Antibody Fv against Hazenella coriacea signal peptidase I

Target, signal peptidase I (possibly a single domain of it): MSPNLDDGEIVVMKKAQGVERGEIIFFRSENYNYIKRVIGLPGDRLDLKGGRVYLNGSLLEERYLGQLDQIEIESIHVPKDHLFVLGDDRLNSIDSRHFGFIPIKNVEGIILQ

Starting Fv: VH: QVQLVQSGAEVKKPGSSVKVSCKASGGTFSSKRLSWVRQAPGQGLEWMGWIVLSSGAPNYAQKFQGRVIITADESSNTAYMELNSLKSEDTAVYYCAKYASPSFTGPQAKGILVLDIWGQGTMVTVSS VL: DIVLTQTPLSLPVSLGDQASISCRSSQSLEHFQGISFLHWYLQKPGQSPKLLIYKASNRFSGVPDRFSGSGSGTDFTLKISRVEAEDLGVYFCSQTDHKYRVTFGAGTKLELK

Predicted structure:
Amino acid sequence: MSPNLDDGEIVVMKKAQGVERGEIIFFRSENYNYIKRVIGLPGDRLDLKGGRVYLNGSLLEERYLGQLDQIEIESIHVPKDHLFVLGDDRLNSIDSRHFGFIPIKNVEGIILQ
Amino acid sequence: QVQLVQSGAEVKKPGSSVKVSCKASGGTFSSKRLSWVRQAPGQGLEWMGWIVLSSGAPNYAQKFQGRVIITADESSNTAYMELNSLKSEDTAVYYCAKYASPSFTGPQAKGILVLDIWGQGTMVTVSS
Amino acid sequence: DIVLTQTPLSLPVSLGDQASISCRSSQSLEHFQGISFLHWYLQKPGQSPKLLIYKASNRFSGVPDRFSGSGSGTDFTLKISRVEAEDLGVYFCSQTDHKYRVTFGAGTKLELK
């Protein structure tokens, strides 16, 4: 997903503050802009079962979701200084499930919702 | 090991439609997404669309939008591709193929975004 | 739309030759952290395509080490160090985009001189 931030949402670029679970972050590669939700923080253990996230063994509340792809991934351990991120549109997102953890230093902004 | 088994060959007249099935069986089917890809005789591969079996949600290639209907029956792990208003240029082998599940290796998690297992193909011949 | 251009379209060889096939993308395929979802398939006569290489350079399970893939961004190469008879057929490059949509190159026919 490569939104150009023209969909009417308010964008707040990164400040000196840290990144919290559930925040929507902005980061880039050479060819894509990424807007993804932070699901895992450093040290978290995650499992994806039936398309839902289990955080340290407990089902994470994700009221923003629609249809799910129901991918199964077990034993995700978020490393130091990294984030695990997912798109809210699970069927049409390429995210940490595909390119791995995001170094926190790569976060360029947090989107207010 | 997951296998994809498709329905048998079909001969159709122009203007009719065809519905090809693709059943996933064997092993643990951890990815529920399938694509349909066709190949005209002597030609290359042409992506038609994908479906997520569990949700029934499809995505179509622009070329086939309005002519193709991709559906699923999750209880039987079966996907269907229906192509309407057939023309002679629709003569092709039709394949289903599954997406590999994302995987993680070591401290860097990386997914695999690729069609890894393909069905045997279904020849559809459209002739007057 | 992403277009993949393969060269050559036909590659005559003698058994034991090295073979090299190029795939050029109309736009960069690079995602976050340098990952390109560019893949290679072999289709032998009368068979379905079989995955050889995924993500530019990773051999799929059971693929002999005489096959290697390289490249990033827009330029990708498949090499066969010593062609064997079972390697004859049509090679396709393929890419998967951020919405799981797929495109293919036109194919390269590897055939005996």

Binder residues carry H: for the heavy chain or L: for the light chain, and target residues have no prefix. Numbering runs sequentially along each chain and follows no antibody scheme. All structures and binding changes here are computed from modelled interfaces, not measured.

The site consists mostly of loops. In the starting model, CDR-H1 and CDR-H2 meet Q67, Q70 and L91, while CDR-H3 reaches from I71 and I73 to I94, H98 and F101. CDR-L1 covers N31, Y32 and an aromatic patch around F27, Y34 and F99, and CDR-L3 lies beside S93, I94 and H98. Each mutant is built on and compared with the template, the best design so far. Its mutations carry forward only if it becomes the new template.

1. H:L113V and L:H98Y alter residues that share I94: the CDR-H3 leucine also touches H98, and the CDR-L3 histidine also touches Y32. Predicted binding is reduced. The tyrosine keeps the histidine's partners, but the valine reaches only H98, and L:F37 picks up I94. The shorter side chain may fill this space less well, though the larger tyrosine could also be responsible.

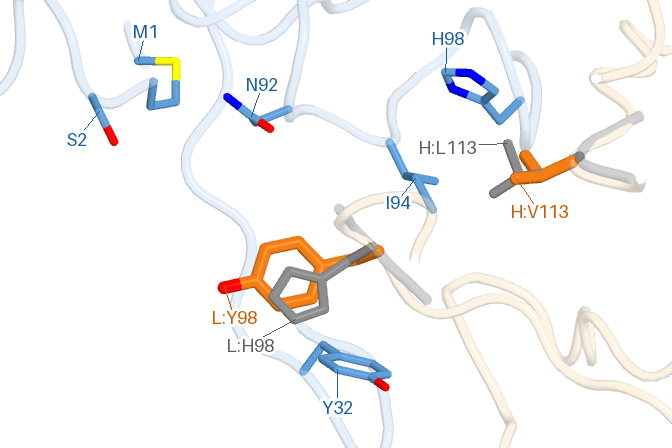
L:H98Y and H:L113V near Y32, I94 and H98, with old side chains gray, new ones orange and target residues blue. The close-ups each come from a single predicted structure, whose polar contacts are dashed; only those that persist from model to model count as bonds in the text.

2. H:R33Y replaces a CDR-H1 arginine hydrogen-bonded to the L91 backbone, and L:F32W enlarges a CDR-L1 ring nestled among F27, Y34, F99, I102, P103 and N106. The calculation disfavors the pair. The tyrosine bonds instead to the backbone from Q70 to E72. The tryptophan gains R28 and S29 but leaves P103, and L:E30 loses its backbone bond to N31. The lost hydrogen bonds may be worth more than the new contacts.

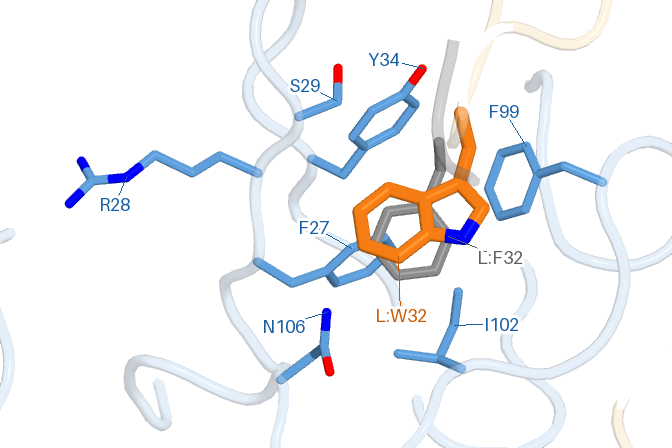
L:F32W among F27, R28, S29, Y34, F99, I102 and N106.

3. H:S54R changes a CDR-H2 serine resting against Q70, while L:I35F changes a CDR-L1 isoleucine resting against F99. The modelled interaction gets much weaker. The arginine forms a salt bridge with E72 and the phenylalanine stays on F99, but L:S28 and L:E30 lose their hydrogen bonds to N31. Added bulk at either position plausibly disturbs how the loops sit.

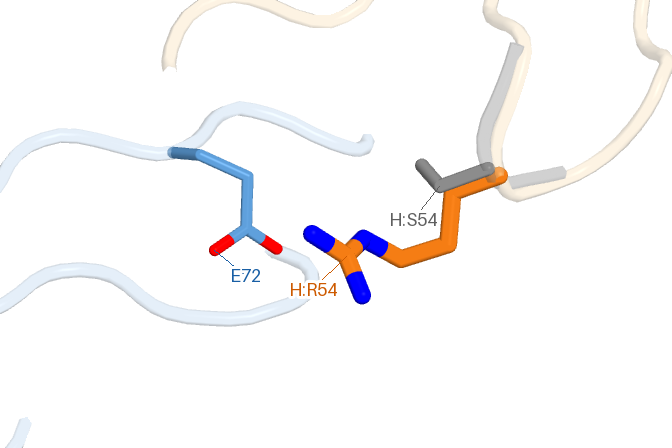
H:S54R and E72, with the template superposed on the mutant's pose.

4. H:L113Y puts a ring in place of the leucine on I94 and H98, and L:F32V removes the ring from the aromatic patch. A large predicted loss follows. The tyrosine hydrogen-bonds to H98 but leaves I94, and the valine touches only Y34 and F99. Nearby, L:E30 lets go of N31 and L:H31 of Y32. A poorly fitting tyrosine and a loosened CDR-L1 may both contribute.

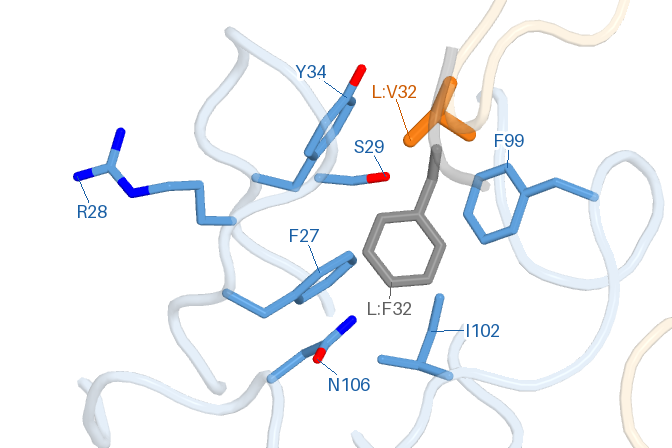
L:F32V facing F27, Y34, F99, I102 and N106.

5. H:R33Y again removes the arginine bonded to L91, this time with L:S28R, at a CDR-L1 serine that hydrogen-bonds to N31. The mutant is predicted to weaken binding. The Fv shifts on the target: the tyrosine bonds to the backbone of I71 and E72, H:V52 leaves L91, and the new arginine only grazes Y32. Both mutants with this tyrosine trade L91 for the I71 region, which suggests that H:R33 helps position the heavy chain.

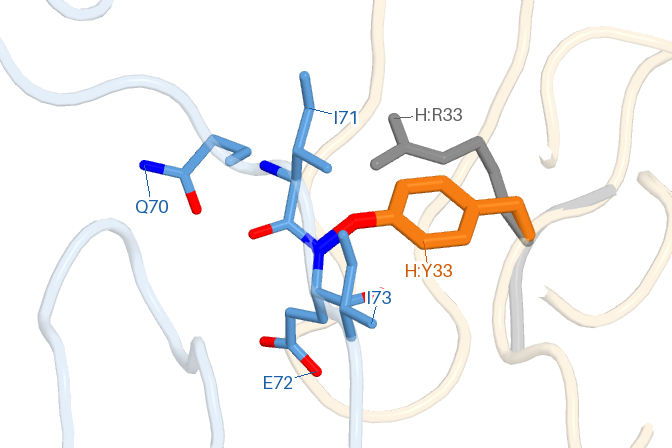
H:R33Y beside Q70, I71, E72 and I73, with the template superposed on the mutant's pose.

6. H:A57V enlarges a CDR-H2 alanine at the fringe of Q67 and L91, and L:F32T puts a small polar residue in the aromatic patch. Predicted binding is essentially unchanged, so the template stays. The threonine retains only F27 and F99, but the valine settles on L91 and L:Q33 bonds to the F101 backbone. These gains may offset the missing ring, which appears replaceable in this setting.

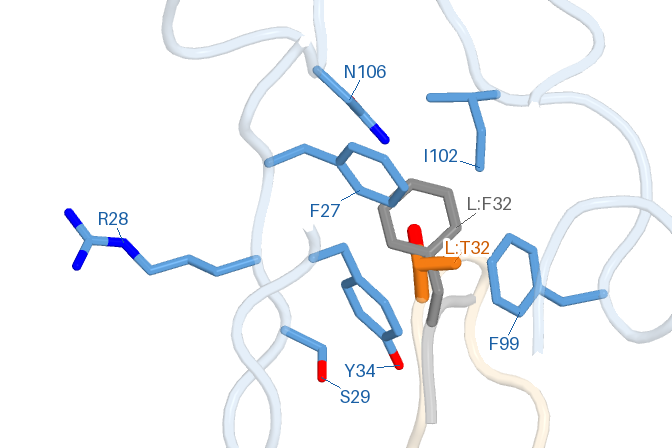
L:F32T facing F27, Y34, F99, I102 and N106.

7. H:P107G and H:V114S both lie in CDR-H3, where the proline skims P79 and F101 and the valine has no lasting target contact. The calculation favors this mutant, and it becomes the template. Neither new residue makes a firm contact, but L:F37 now reaches I94 and L:Y100 leans on S93. The benefit is probably indirect, perhaps through a change in the shape or flexibility of CDR-H3.

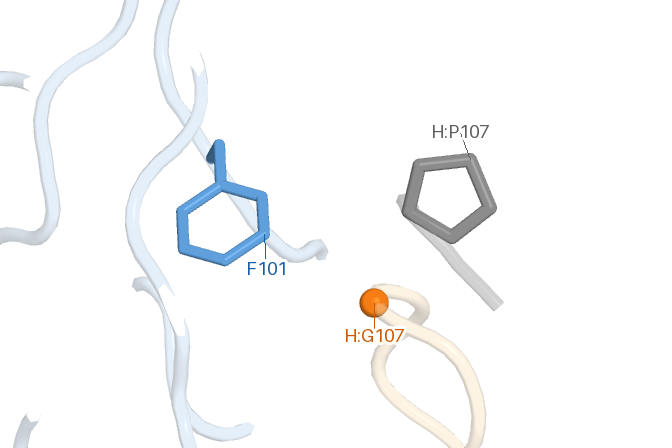
H:P107G next to F101.

8. H:V52I lengthens a CDR-H2 valine lying on L91, and H:S101P replaces a CDR-H3 serine with no stable target partner. The modelled interaction gets weaker. The isoleucine still meets L91 and the proline brushes I71, while H:S54 slips off Q70 and L:Y100 loses its packing against S93. Crowding near L91 or a stiffer CDR-H3 could account for this.

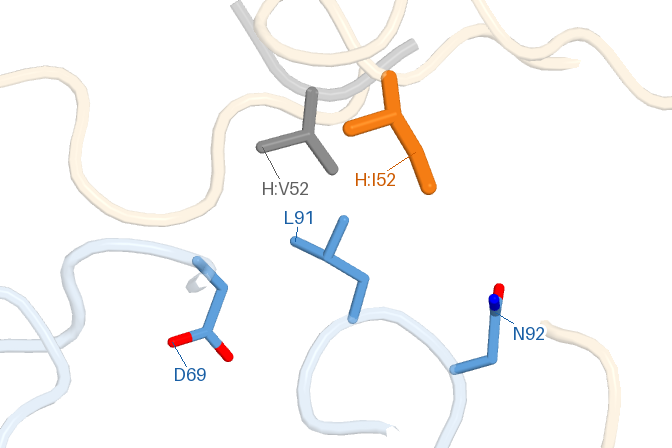
H:V52I near D69, L91 and N92.

9. H:R33L and H:S54F put hydrophobic side chains in place of the arginine bonded to L91 and the serine against Q70. Predicted binding is sharply reduced. The model finds no reliable placement for this Fv, so its contacts cannot be read. Leucine cannot supply the arginine's hydrogen bond, and phenylalanine may be too large for the polar surface around Q70.

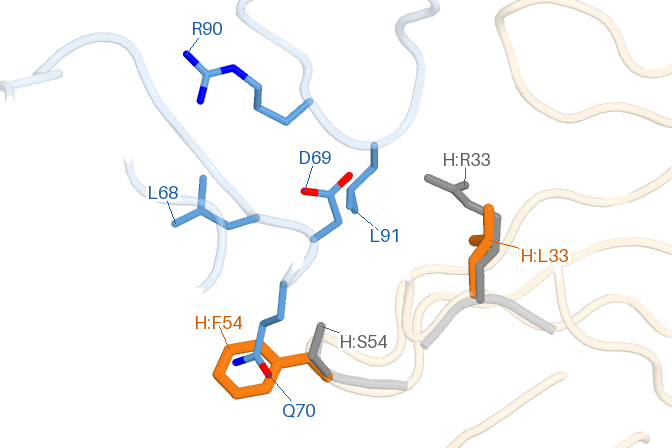
H:S54F and H:R33L near D69, Q70 and L91, with the mutant overlaid on the template's pose.

10. H:V52L and H:S55T are conservative changes in CDR-H2, at residues touching L91 and Q67 respectively. They are strongly disfavored by the calculation. The leucine remains on L91, the threonine only skims Q67 and L91, and L:Y100 no longer packs against S93. These modest contact changes do not explain the size of the loss.

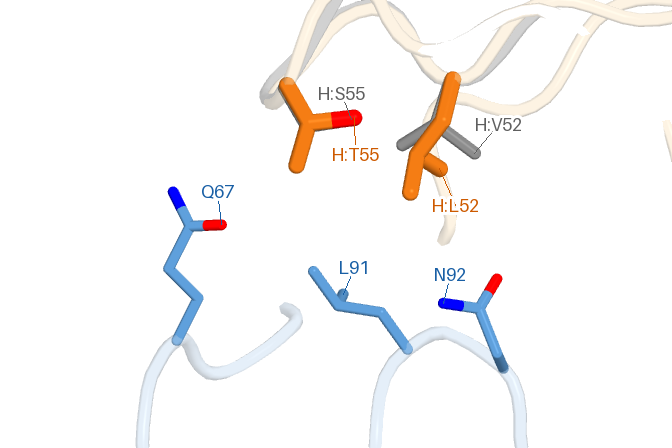
H:V52L and H:S55T near Q67, L91 and N92, with the template superposed on the mutant's pose.

11. H:P102Y replaces a CDR-H3 proline on I71. L:Y100L replaces a CDR-L3 tyrosine that lies against N92 and S93 and hydrogen-bonds to H98 and the S93 backbone. The result is a predicted loss. The new tyrosine engages E72 and I73, but the leucine sits only loosely near L91, S93, I94 and H98. Its lack of a hydrogen-bonding group is a likely contributor.

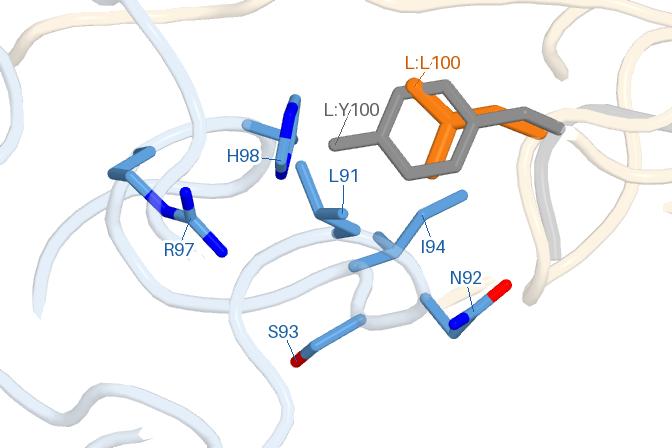
L:Y100L beside L91, N92, S93, I94 and H98.

12. L:Q33K alters a CDR-L1 glutamine in faint contact with F99, F101 and P103, and L:K99S alters a CDR-L3 lysine grazing N92. The calculation shows no clear preference, and the template is kept. The new lysine bonds to the F101 backbone, while the serine has no steady partner. Elsewhere H:S30 gains I71 and H:S54 loses Q70, among other exchanges that seem to cancel out.

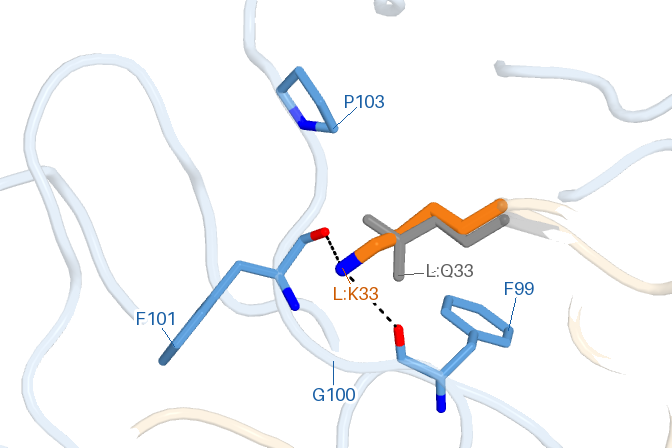
L:Q33K beside F99, G100, F101 and P103.

13. H:S55L enlarges the serine on Q67, and H:L113R brings a charge to the position touching I94 and H98. Together they are predicted to weaken binding greatly. No dependable pose emerges, so any explanation is tentative. Arginine may be costly to bury beside I94, and leucine may crowd the space by Q67.

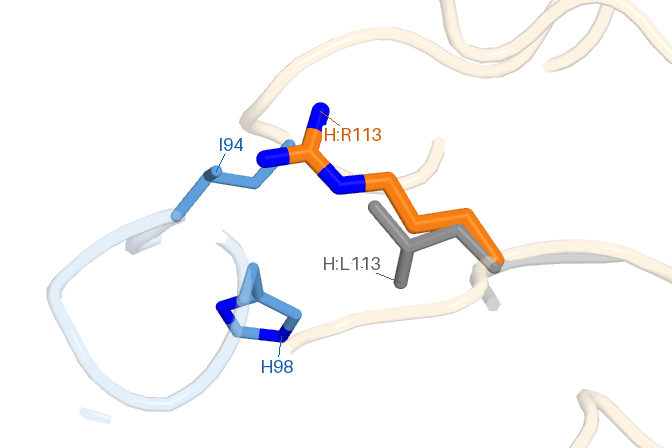
H:L113R near I94 and H98, with the mutant overlaid on the template's pose.

14. H:S54F and H:S55F put aromatic rings in place of the adjacent serines on Q70 and Q67. Predicted binding falls steeply. The complex is again too uncertain for contacts to be assigned. With both mutations at the tip of CDR-H2, the likely reading is that this polar edge of the site poorly accommodates so much hydrophobic bulk.

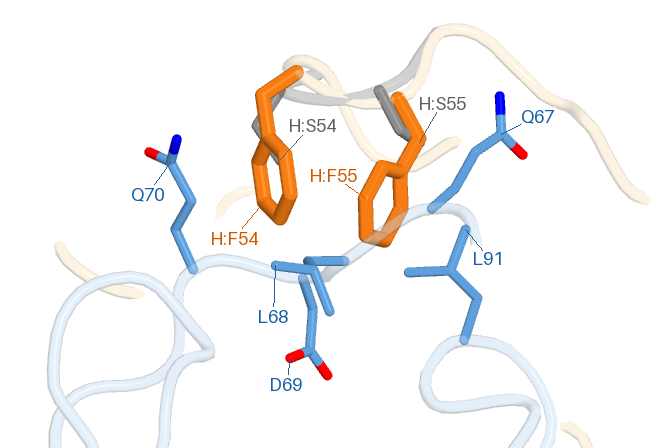
H:S54F and H:S55F near Q67, D69, Q70 and L91, with the mutant overlaid on the template's pose.

15. H:I112S replaces a CDR-H3 isoleucine with no persistent target contact, and L:S28H replaces the serine hydrogen-bonded to N31. The modelled interaction gets stronger, and both mutations join the template. The histidine lies against N31 and makes a backbone hydrogen bond with Y32, while H:S112 stays free of the target. A closer fit at N31 may help, as may a more polar CDR-H3, but the effects cannot be separated.

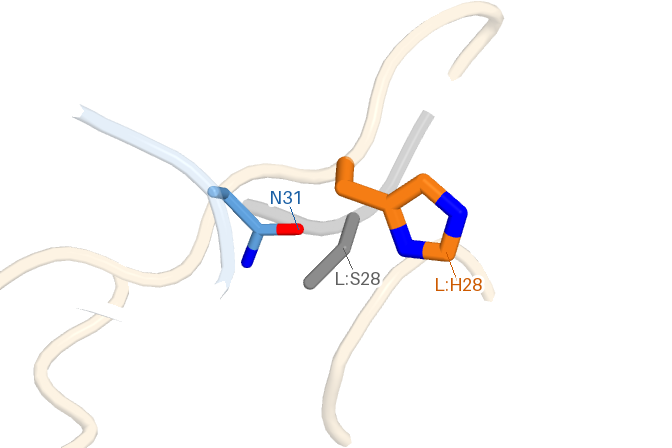
L:S28H next to N31.

16. H:P102L changes the proline now touching I71 and I73, and L:F37L changes a CDR-L1 ring lying on I94 and H98. The predicted loss is large. H:L102 reaches I71, R97 and H98 but not I73, and H:S30 comes away from E72. L:L37 leaves H98 and hardly reaches I94. Both the proline's rigidity and the ring's coverage may matter.

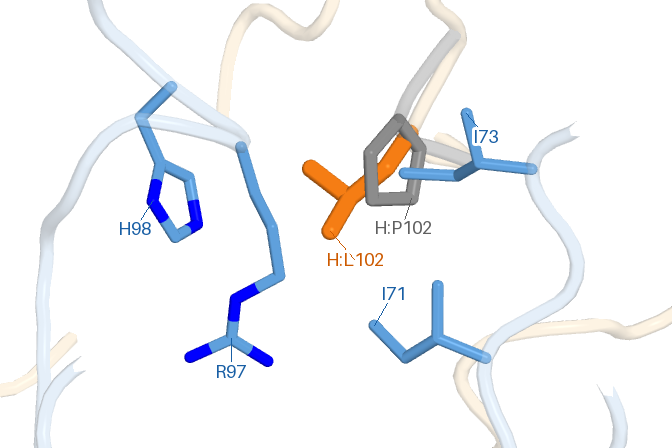
H:P102L among I71, I73, R97 and H98.

17. H:S31N alters a CDR-H1 serine without a regular target partner. L:Y100Q replaces the tyrosine that now rests on L91 and N92 and bonds to H98 and the S93 backbone. Predicted binding is improved, making this the template. The glutamine keeps only the S93 bond, and H:L113 leaves I94, but the asparagine meets I71, H:K32 pairs its backbone with that of Q70, and H:W50 meets L91. Set beside L:Y100L, this suggests that the S93 bond matters more than the ring, although closer engagement of CDR-H1 could explain the gain.

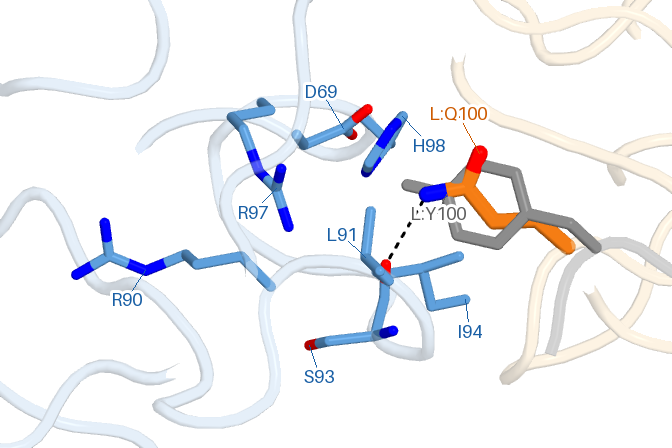
L:Y100Q beside L91, S93, I94 and H98.

The best design overall is mutant 17, which carries H:S31N, H:P107G, H:I112S, H:V114S, L:S28H and L:Y100Q. Its predicted binding is far better than that of the starting Fv, and its interface is modelled with confidence.

Final Fv: VH: QVQLVQSGAEVKKPGSSVKVSCKASGGTFSNKRLSWVRQAPGQGLEWMGWIVLSSGAPNYAQKFQGRVIITADESSNTAYMELNSLKSEDTAVYYCAKYASPSFTGGQAKGSLSLDIWGQGTMVTVSS VL: DIVLTQTPLSLPVSLGDQASISCRSSQHLEHFQGISFLHWYLQKPGQSPKLLIYKASNRFSGVPDRFSGSGSGTDFTLKISRVEAEDLGVYFCSQTDHKQRVTFGAGTKLELK

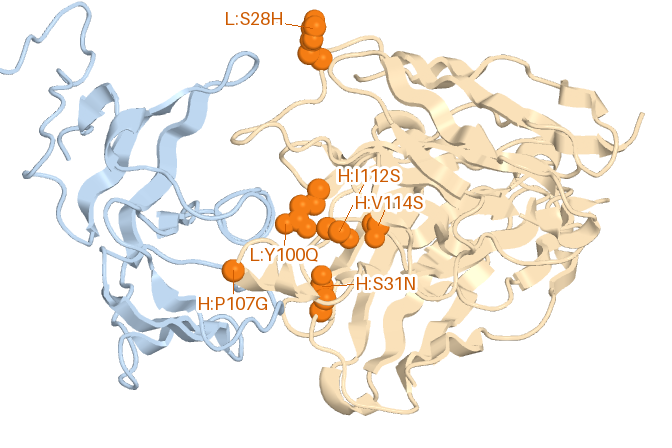
The whole final complex, with the target pale blue, the binder pale orange and side chains that differ from the start as orange spheres.

On the heavy-chain side, the predictions favor hydrogen bonds and close packing along the stretch from Q67 to E72 and at L91. In the final model, H:S30 and H:K32 pair with the target backbone, H:N31 touches I71, and H:R33 bonds to the L91 backbone while forming a salt bridge with D69. The preferred design keeps that arginine, valine at H:52, small polar serines at H:54 and H:55, and proline at H:102 against I71 and I73.

Around I94 and H98, the calculation favors nonpolar cover from leucine at H:113 and phenylalanine at L:37, with a side chain at L:100 that can hydrogen-bond to the S93 backbone. Histidine at L:28 suits N31. L:F32 fills the aromatic patch, although threonine is tolerated there alongside H:A57V. Glycine at H:107 and serine at H:112 and H:114 accompany predicted gains despite having little or no contact with the target.

The predictions argue against enlarging H:V52, H:S54 or H:S55, replacing H:R33 or H:P102, putting a smaller, aromatic or charged residue at H:113, and making L:100 purely hydrophobic. A new salt bridge or hydrogen bond is no assurance of a predicted gain when existing contacts are lost. Because every mutant combines two mutations, these preferences for single positions remain inferences.